The target is a MarR family transcriptional regulator from Eubacteriales.

Target sequence: MNPGKKNSNLLKNTGIHFLEFALGFLSLAKCHYQPSHDMKVNSLPFFALIALDSWADQDYTMSELADKLSITKQQLSHMIKVLEERGLVERIHDTANRRRVYIRICDSGREMMNQMKQEMLSSTLFGLRAYTPEELASMDECLCRLMELMKKFNCETDEPAKNVSV

Starting binder: ELSEEEERKITIAYLAFLLFVKAVSGDGDDDDDDKDTSFALFLFMAAIDMLNNDDEDEDEEDKELKFKLFAQLAPQVFSKR

A model of the two together, with the target as the first chain:
């Protein structure tokens, strides 16, 4: 094997191990993350809900939210309708501007998101009960080291523009 | 050489791993950190479900839109202010 191919193989193998770790961990986590499903976590409305929860420090119109997500208003409208029907988001009419309508996550939507977060944490902790204290200490040390290394990787990620338009 | 579908799966898995690390590192008492953690965690779960997805009821247009949304949202977790 040429030395240049050895370096290329190391990069590829490390990348594959990242993928295999993520998939392997998720397979284990899915056994423990069986919440009662009002909504699939990979559904289109759930992506909109995630965005609304993340950006909830200000209100957005449908147009502003669609622009921020880089999707059409029609696509977003379909997602918002599902969320409204489930009581997770609401339309807020601006009292100062009769025609301005904002979309906002409701208290019940925030409550659902918080409960899902708590269930994920509880499922993770339950899965970790299978390990001895020594194994947990070793796993924690590895995770901390990996997270430090990943900080260096993020600092170099000036991503080329990708998928800015479809 | 990798197909376009294989490259997308690698991209999703790579971003999912970074999202997981972000999600588990953010349990401080900082409110902005807590929101970033929640955002990262939910995107991580969605990404992993996309990688394991055998949902036969979902049409191709919805699958493509999900990937587009994921590709738009995931980077914002790391660069959002």
């Amino acid at each position: 094997m040429n030395p240049g191919k050895k370096n290329s193989n190391l990069l590829k193998n490390t990348g594959i191990h990242f993928l295999e770790f993520a998939l392997g961990f998720l397979s284990l986590a899915k056994c423990h993350y069986q919440p009662s499903h009002d909504m699939k976590v990979n559904s289109l409305p759930f992506f909109a809900l995630i965005a609304l929860d993340s950006w909830a420090d200000q209100d957005y119109t449908m147009s502003e939210l669609a622009d921020k997500l880089s999707i059409t208003k029609q696509q977003l409208s379909h997602m918002i309708k599902v969320l409204e029907e489930r009581g997770l988001v609401e339309r807020i009419h601006d009292t100062a501007n009769r025609r301005r309508v904002y979309i906002r996550i409701c208290d019940s939507g925030r409550e659902m998101m918080n409960q899902m977060k708590q269930e994920m944490l509880s499922s993770t902790l339950f899965g970790l009960r299978a390990y001895t204290p020594e194994e947990l200490a070793s796993m924690d040390e590895c995770l901390c080291r990996l997270m430090e290394l990943m900080k260096k990787f993020n600092c170099e990620t000036d991503e080329p523009a990708k998928n800015v338009s479809v | 050489e990798l197909s376009e579908e294989e490259e997308r799966k690698i991209t999703i898995a790579y971003l999912a791993f970074l999202l997981f690390v972000k999600a588990v590192s953010g349990d401080g008492d900082d409110d902005d950190d807590d929101k970033d953690t929640s955002f990262a965690l939910f995107l991580f779960m969605a990404a992993i479900d996309m990688l394991n997805n055998d949902d036969e009821d979902e049409d191709e247009e919805d699958k493509e839109l999900k990937f587009k949304l994921f590709a738009q949202l995931a980077p914002q977790v790391f660069s959002k202010r």

All structures and changes in binding described here are computed, not measured.

The first candidate is L69S/F70L, in binder helix 3. Binder L69 packs against target F47, L69, I71 and M79, and F70 also rests on F47. Following these edits, the binder is predicted to bind far more weakly, so the starting design remains the incumbent, the best so far. The model cannot place this candidate reliably, leaving its contacts unknown. Shrinking two hydrophobic side chains and making one polar probably leaves the patch around target F47 poorly covered.

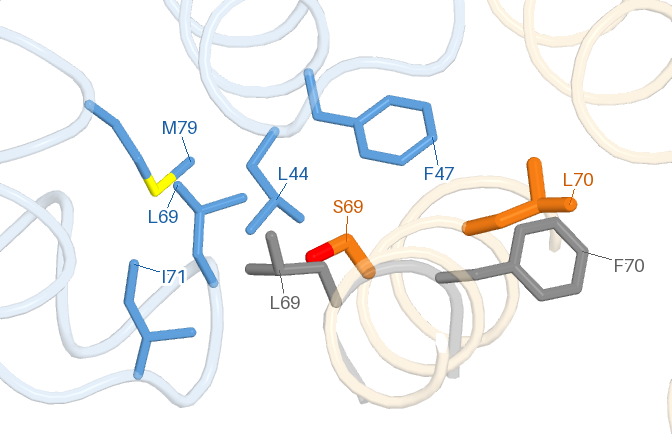
L69S/F70L near target F47, L69, I71 and M79, with old side chains in gray, new ones in orange and target residues in blue. Throughout, dashed lines are the polar contacts of just the one model drawn; the discussion ignores those that don't recur across predictions.

Next comes N53D/A71L. Binder N53, in a loop, grazes target N42, while A71 in helix 3 makes no lasting contact. The pair boosts predicted binding and becomes the incumbent. Neither new residue holds a steady contact in this model, so the interface does not explain the gain.

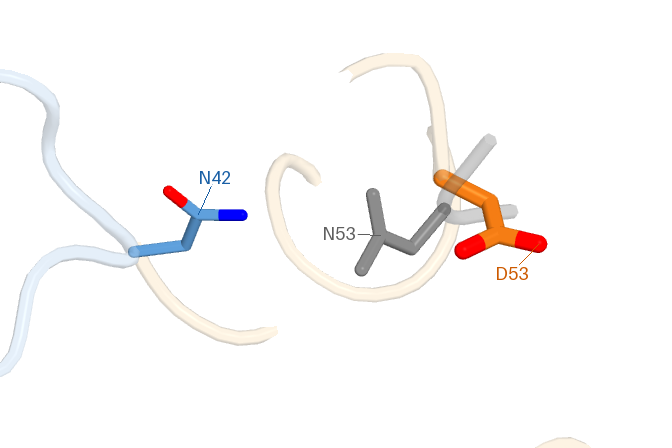
N53D beside target N42.

In G28R/D49G, the loop glycine has no regular partner, while D49 in helix 2 lies against target V41 and N42 and hydrogen-bonds to the N42 backbone. These edits push computed binding upward and are kept. R28 finds no partner, and G49 retains a hydrogen bond to N42 through its own backbone. The aspartate side chain thus looks dispensable, though either edit could account for the gain.

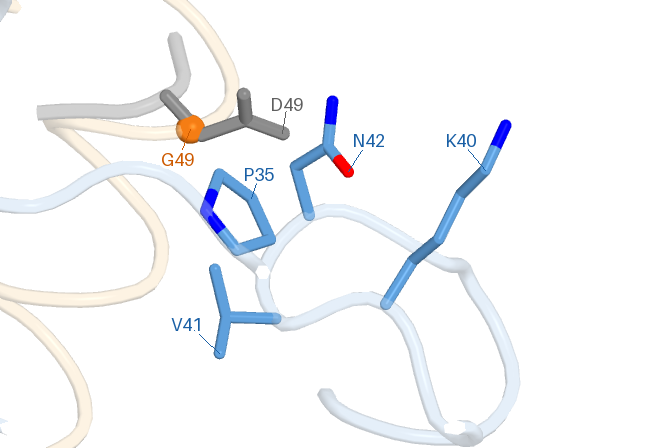
D49G with target P35, K40, V41 and N42.

D54N/L69F alters a loop residue that brushes target N42 and the leucine seated among target F47, L69, I71 and M79. Relative to the incumbent, predicted binding deteriorates, and the pair is dropped. N54 loses touch with the target. F69 keeps the leucine's partners and adds target L44, but binder Q72 and L73 lose contacts with target S70 and L69. The larger ring may be displacing helix 3.

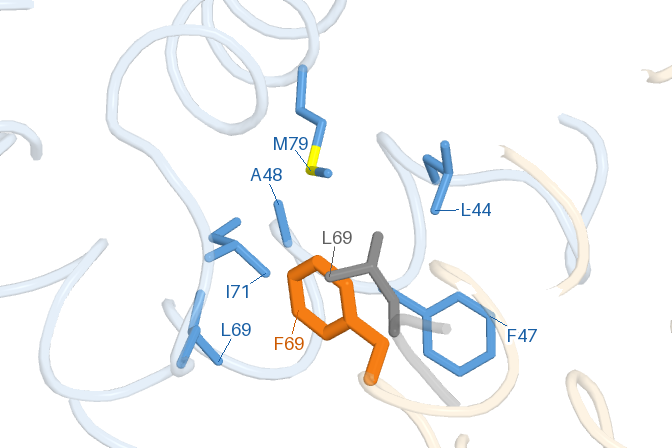
L69F among target L44, F47, L69, I71 and M79.

S38D/L73Q replaces a helix 2 serine hydrogen-bonded to target K117 and a helix 3 leucine lying on target W55 and L69. Modelled binding stays about where it was, and the incumbent stands. D38 forms a salt bridge with K117, while Q73 gives up W55 and hydrogen-bonds to the target F47 backbone. A better charge pairing may offset lost hydrophobic contact, or both edits may matter little.

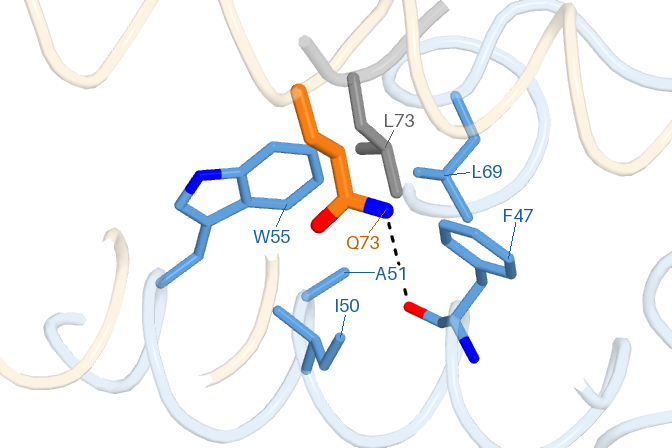
L73Q near target F47, W55 and L69.

The next candidate, S38N/P75D, changes the same partner of target K117 along with a helix 3 proline that has no stable target contact. The predicted outcome is an improvement, and both edits carry forward. N38 keeps the hydrogen bond, and D75 stays clear of the target. Binder L43 and L73 gain contact with target F47, and F20 with M120. Removing a helical proline may help the binder settle, though its effect is not isolated.

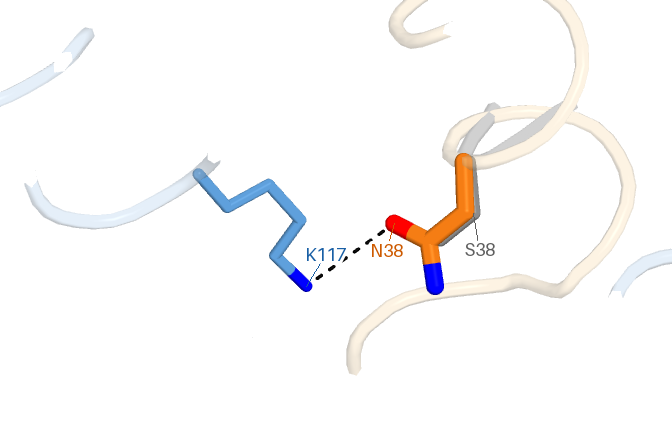
S38N beside target K117.

F44Y/A46Y lies in helix 2, where F44 contacts target F25, Y33 and M120, and A46 sits against target F46 and F47. With these tyrosines, the binder is expected to bind far more weakly, and they are discarded. Y44 loses Y33. Y46 reaches target V41, N42, S43 and I50 as well as F47, but binder L43 and M50 come off F47. The bulk at 46 probably crowds out its neighbors, and the hydroxyl at 44 may suit its greasy surroundings poorly.

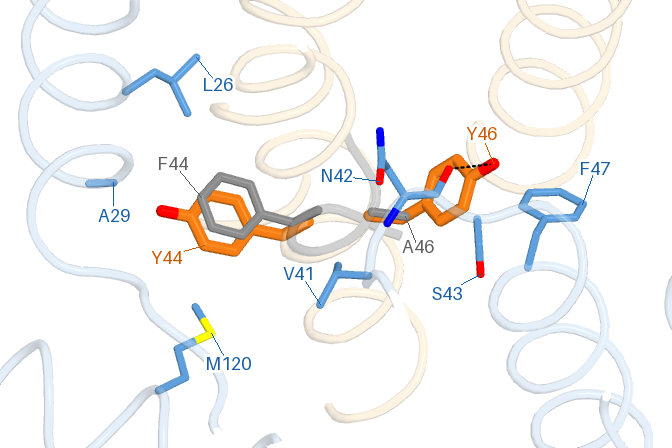
A46Y/F44Y with target V41, N42, S43, F47 and M120.

In M50A/K68Q, the helix 2 methionine touches target N42 and F47, and the helix 3 lysine hydrogen-bonds to the target S70 backbone. The edits raise predicted binding, making this the incumbent. A50 keeps only N42, Q68 has no lasting partner, and several contacts elsewhere disappear. These losses do not explain the gain, but they suggest that neither long side chain is essential.

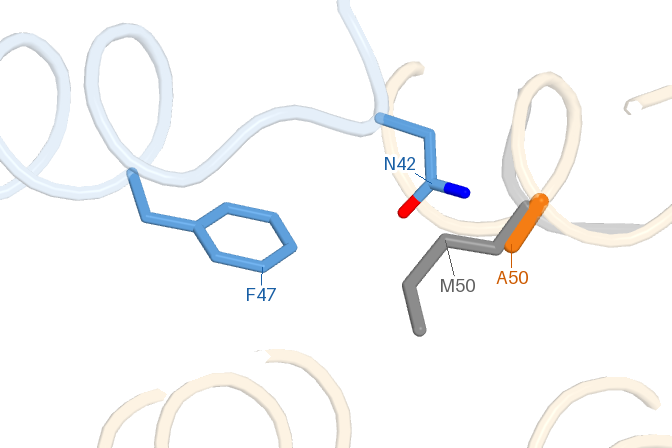
M50A near target N42 and F47.

N52R/L73I changes an asparagine in helix 2 that packs against target K30 and bonds to its backbone, plus a leucine now resting on target F47 and W55. Computed binding falls sharply, so the incumbent stays. R52 bonds to the backbones of target K30 and Y33, while I73 trades W55 for target L69. Binder F17 also loses target F25. A positive charge beside K30, or a β-branched side chain in helix 3, could be responsible.

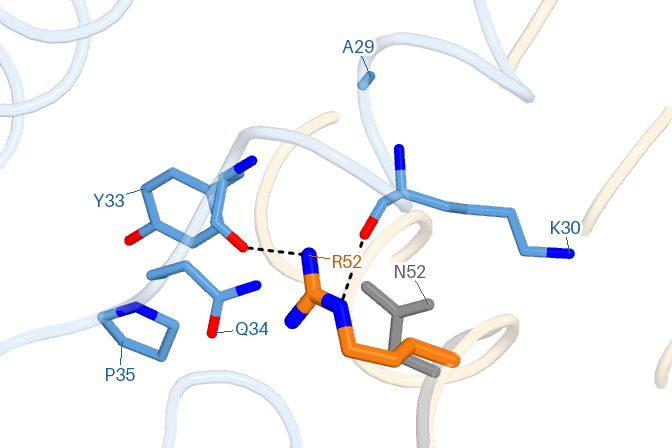
N52R near target K30 and Y33.

Next is F39N/D53W. Binder F39 in helix 2 covers target I50 and S54, and in the incumbent's model binder D53 forms a salt bridge with target K40 and a hydrogen bond with N42. Predicted binding declines, and neither edit is kept. N39 hydrogen-bonds to S54 but leaves I50, and W53 simply leans on K40. Losing the aspartate's polar pairings is a plausible cost, as is uncovering I50.

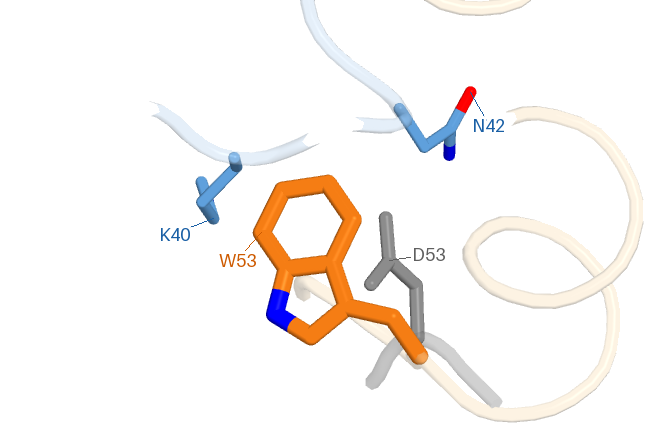
D53W beside target K40 and N42.

N38T/F39H edits the asparagine bonded to target K117 and the phenylalanine on target I50 and S54. Modelled binding goes down, leaving the incumbent in place. T38 only skims K117, and H39 leaves I50 to hydrogen-bond with target D53 and the S54 backbone. The new bonds apparently do not make up for what is lost at K117 and I50.

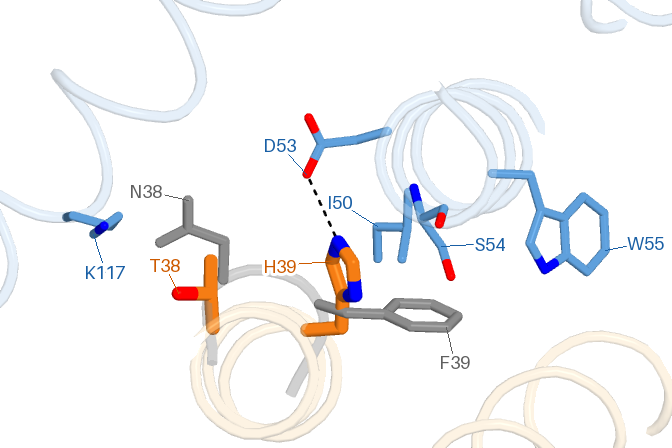
F39H/N38T with target I50, D53, S54 and K117.

F42V/F44L shrinks two helix 2 rings: F42 lies on target I50, M113 and K117, and F44 on target F25, Y33 and M120. The predicted result is a large decline, and the candidate is set aside. V42 no longer reaches K117, and L44 retains only F25. Both remain hydrophobic, which suggests that this surface also needs size and shape.

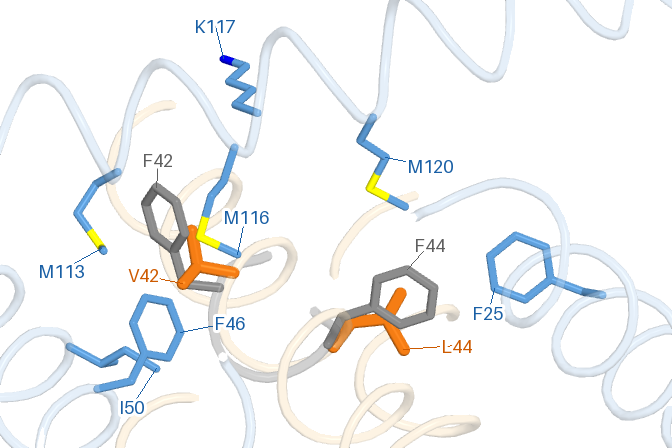
F42V/F44L among target F25, I50, M113, K117 and M120.

In Y14A/K66F, the helix 1 tyrosine has no steady contact in the incumbent. K66 in helix 3 packs along target N42, S43, L44 and F47 and bonds to the N42 backbone, despite lying near the like charge of target K40. Following these edits, predicted binding is weaker, and they are dropped. A14 makes no contact either, while F66 loses L44 and the hydrogen bond. The lysine's reach and bonding may outweigh any repulsion.

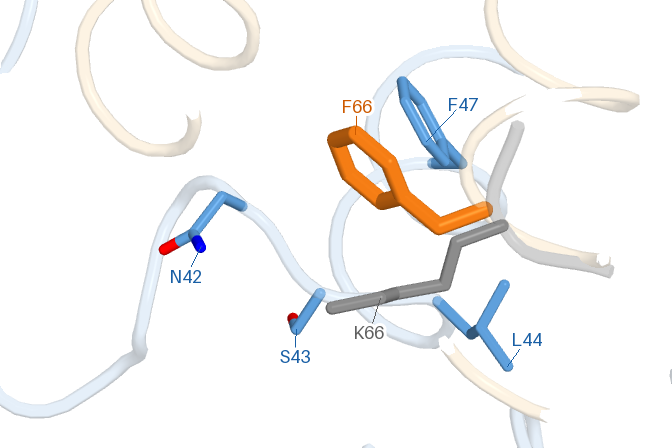
K66F with target N42, S43, L44 and F47.

A16I/I48V changes a helix 1 alanine that just reaches target L26 and a helix 2 isoleucine on target A29. The pair greatly reduces computed binding and is not kept. I16 now meets target F25, V48 still touches A29, and binder D53 loses its packing against target N42. Such small shifts hardly explain so large a drop, though disturbed packing between the binder's helices might.

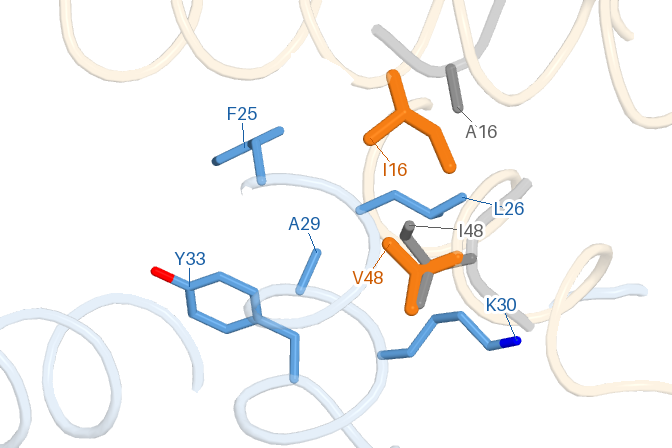
I48V/A16I near target F25, L26 and A29.

Y14L/F39T replaces the tyrosine that lacks a steady partner and the phenylalanine over target I50 and S54. These edits move predicted binding upward and give a new incumbent. L14 stays off the target, and T39 touches I50 and S54 only lightly, but binder L73 gains target I50 and A51, and L43 gains F47. A smaller residue at 39 may let those leucines settle in. Yet asparagine and histidine there, with different accompanying edits, fared worse, so removing the ring is no guarantee.

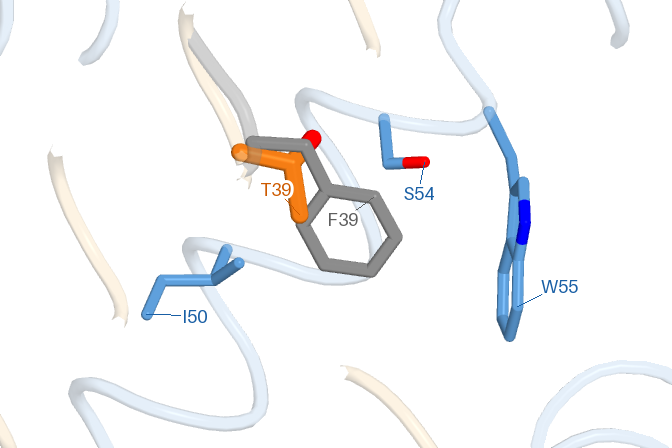
F39T near target I50, S54 and W55.

F42R/M45L returns to helix 2, where F42 contacts target F46, I50, M113 and K117, and M45 spans target M116, K117 and M120. Against the incumbent, modelled binding deteriorates steeply, and the edits are discarded. R42 gains a salt bridge with target D53 and a hydrogen bond with N114 but loses F46 and K117, while L45 keeps only M116. The polar gains probably cannot repay the lost hydrophobic packing.

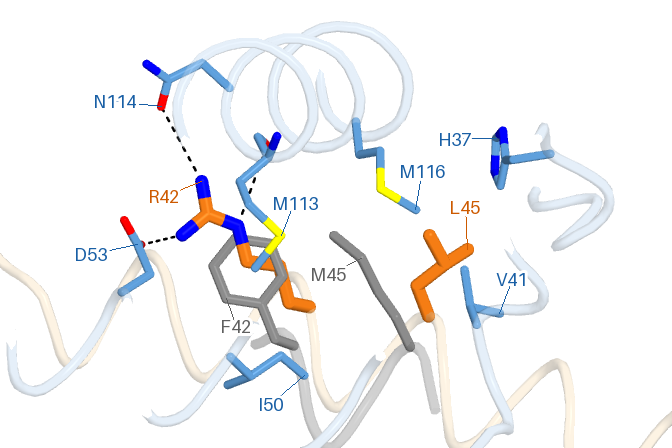
F42R/M45L with target I50, D53, M113, N114 and M116.

The best design overall is the Y14L/F39T candidate, which also carries N53D/A71L, G28R/D49G, S38N/P75D and M50A/K68Q. It is predicted to bind far more strongly than the start, with a confidently modelled interface.

Final binder: ELSEEEERKITIALLAFLLFVKAVSGDRDDDDDDKDTNTALFLFMAAIGALNDDDEDEDEEDKELKFQLFLQLADQVFSKR

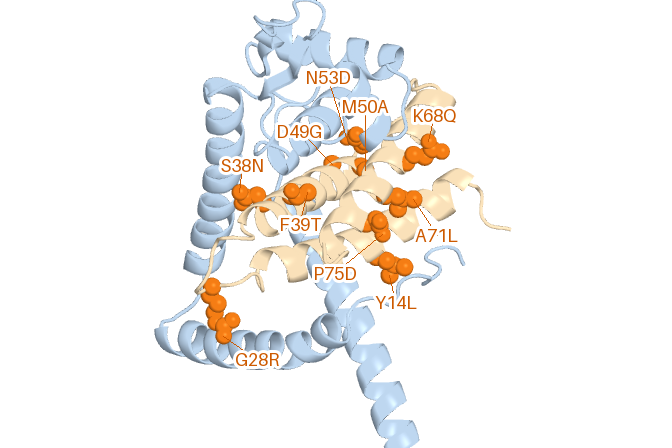
The final complex, with the target in pale blue, the binder in pale orange and side chains that differ from the start as orange spheres.

The predictions favor a hydrophobic interface centered on helix 2, although edits came in pairs and each position's role is inferred. Binder 42 and 44 favor phenylalanine, the first against target F46, I50, M113 and K117, the second against F25, Y33 and M120. A long, flexible M45 spans target M116 to M120. Binder L43, a small A46, L69 and F70 surround target F47, while L73 covers target I50 and A51. From helix 1, F17 and F20 meet target F25, and V21 meets M150.

At the polar edges, the models favor a hydrogen-bonding partner for target K117 at binder 38, a neutral N52 beside target K30, an aspartate at 53 for target K40 and N42, and a lysine at 66 that reaches the N42 backbone. Small residues suffice at 49 and 50, and threonine at 39. The predictions argue against shrinking or charging the central phenylalanines, adding bulk at 46 or 69, and trading hydrophobic packing for extra polar bonds.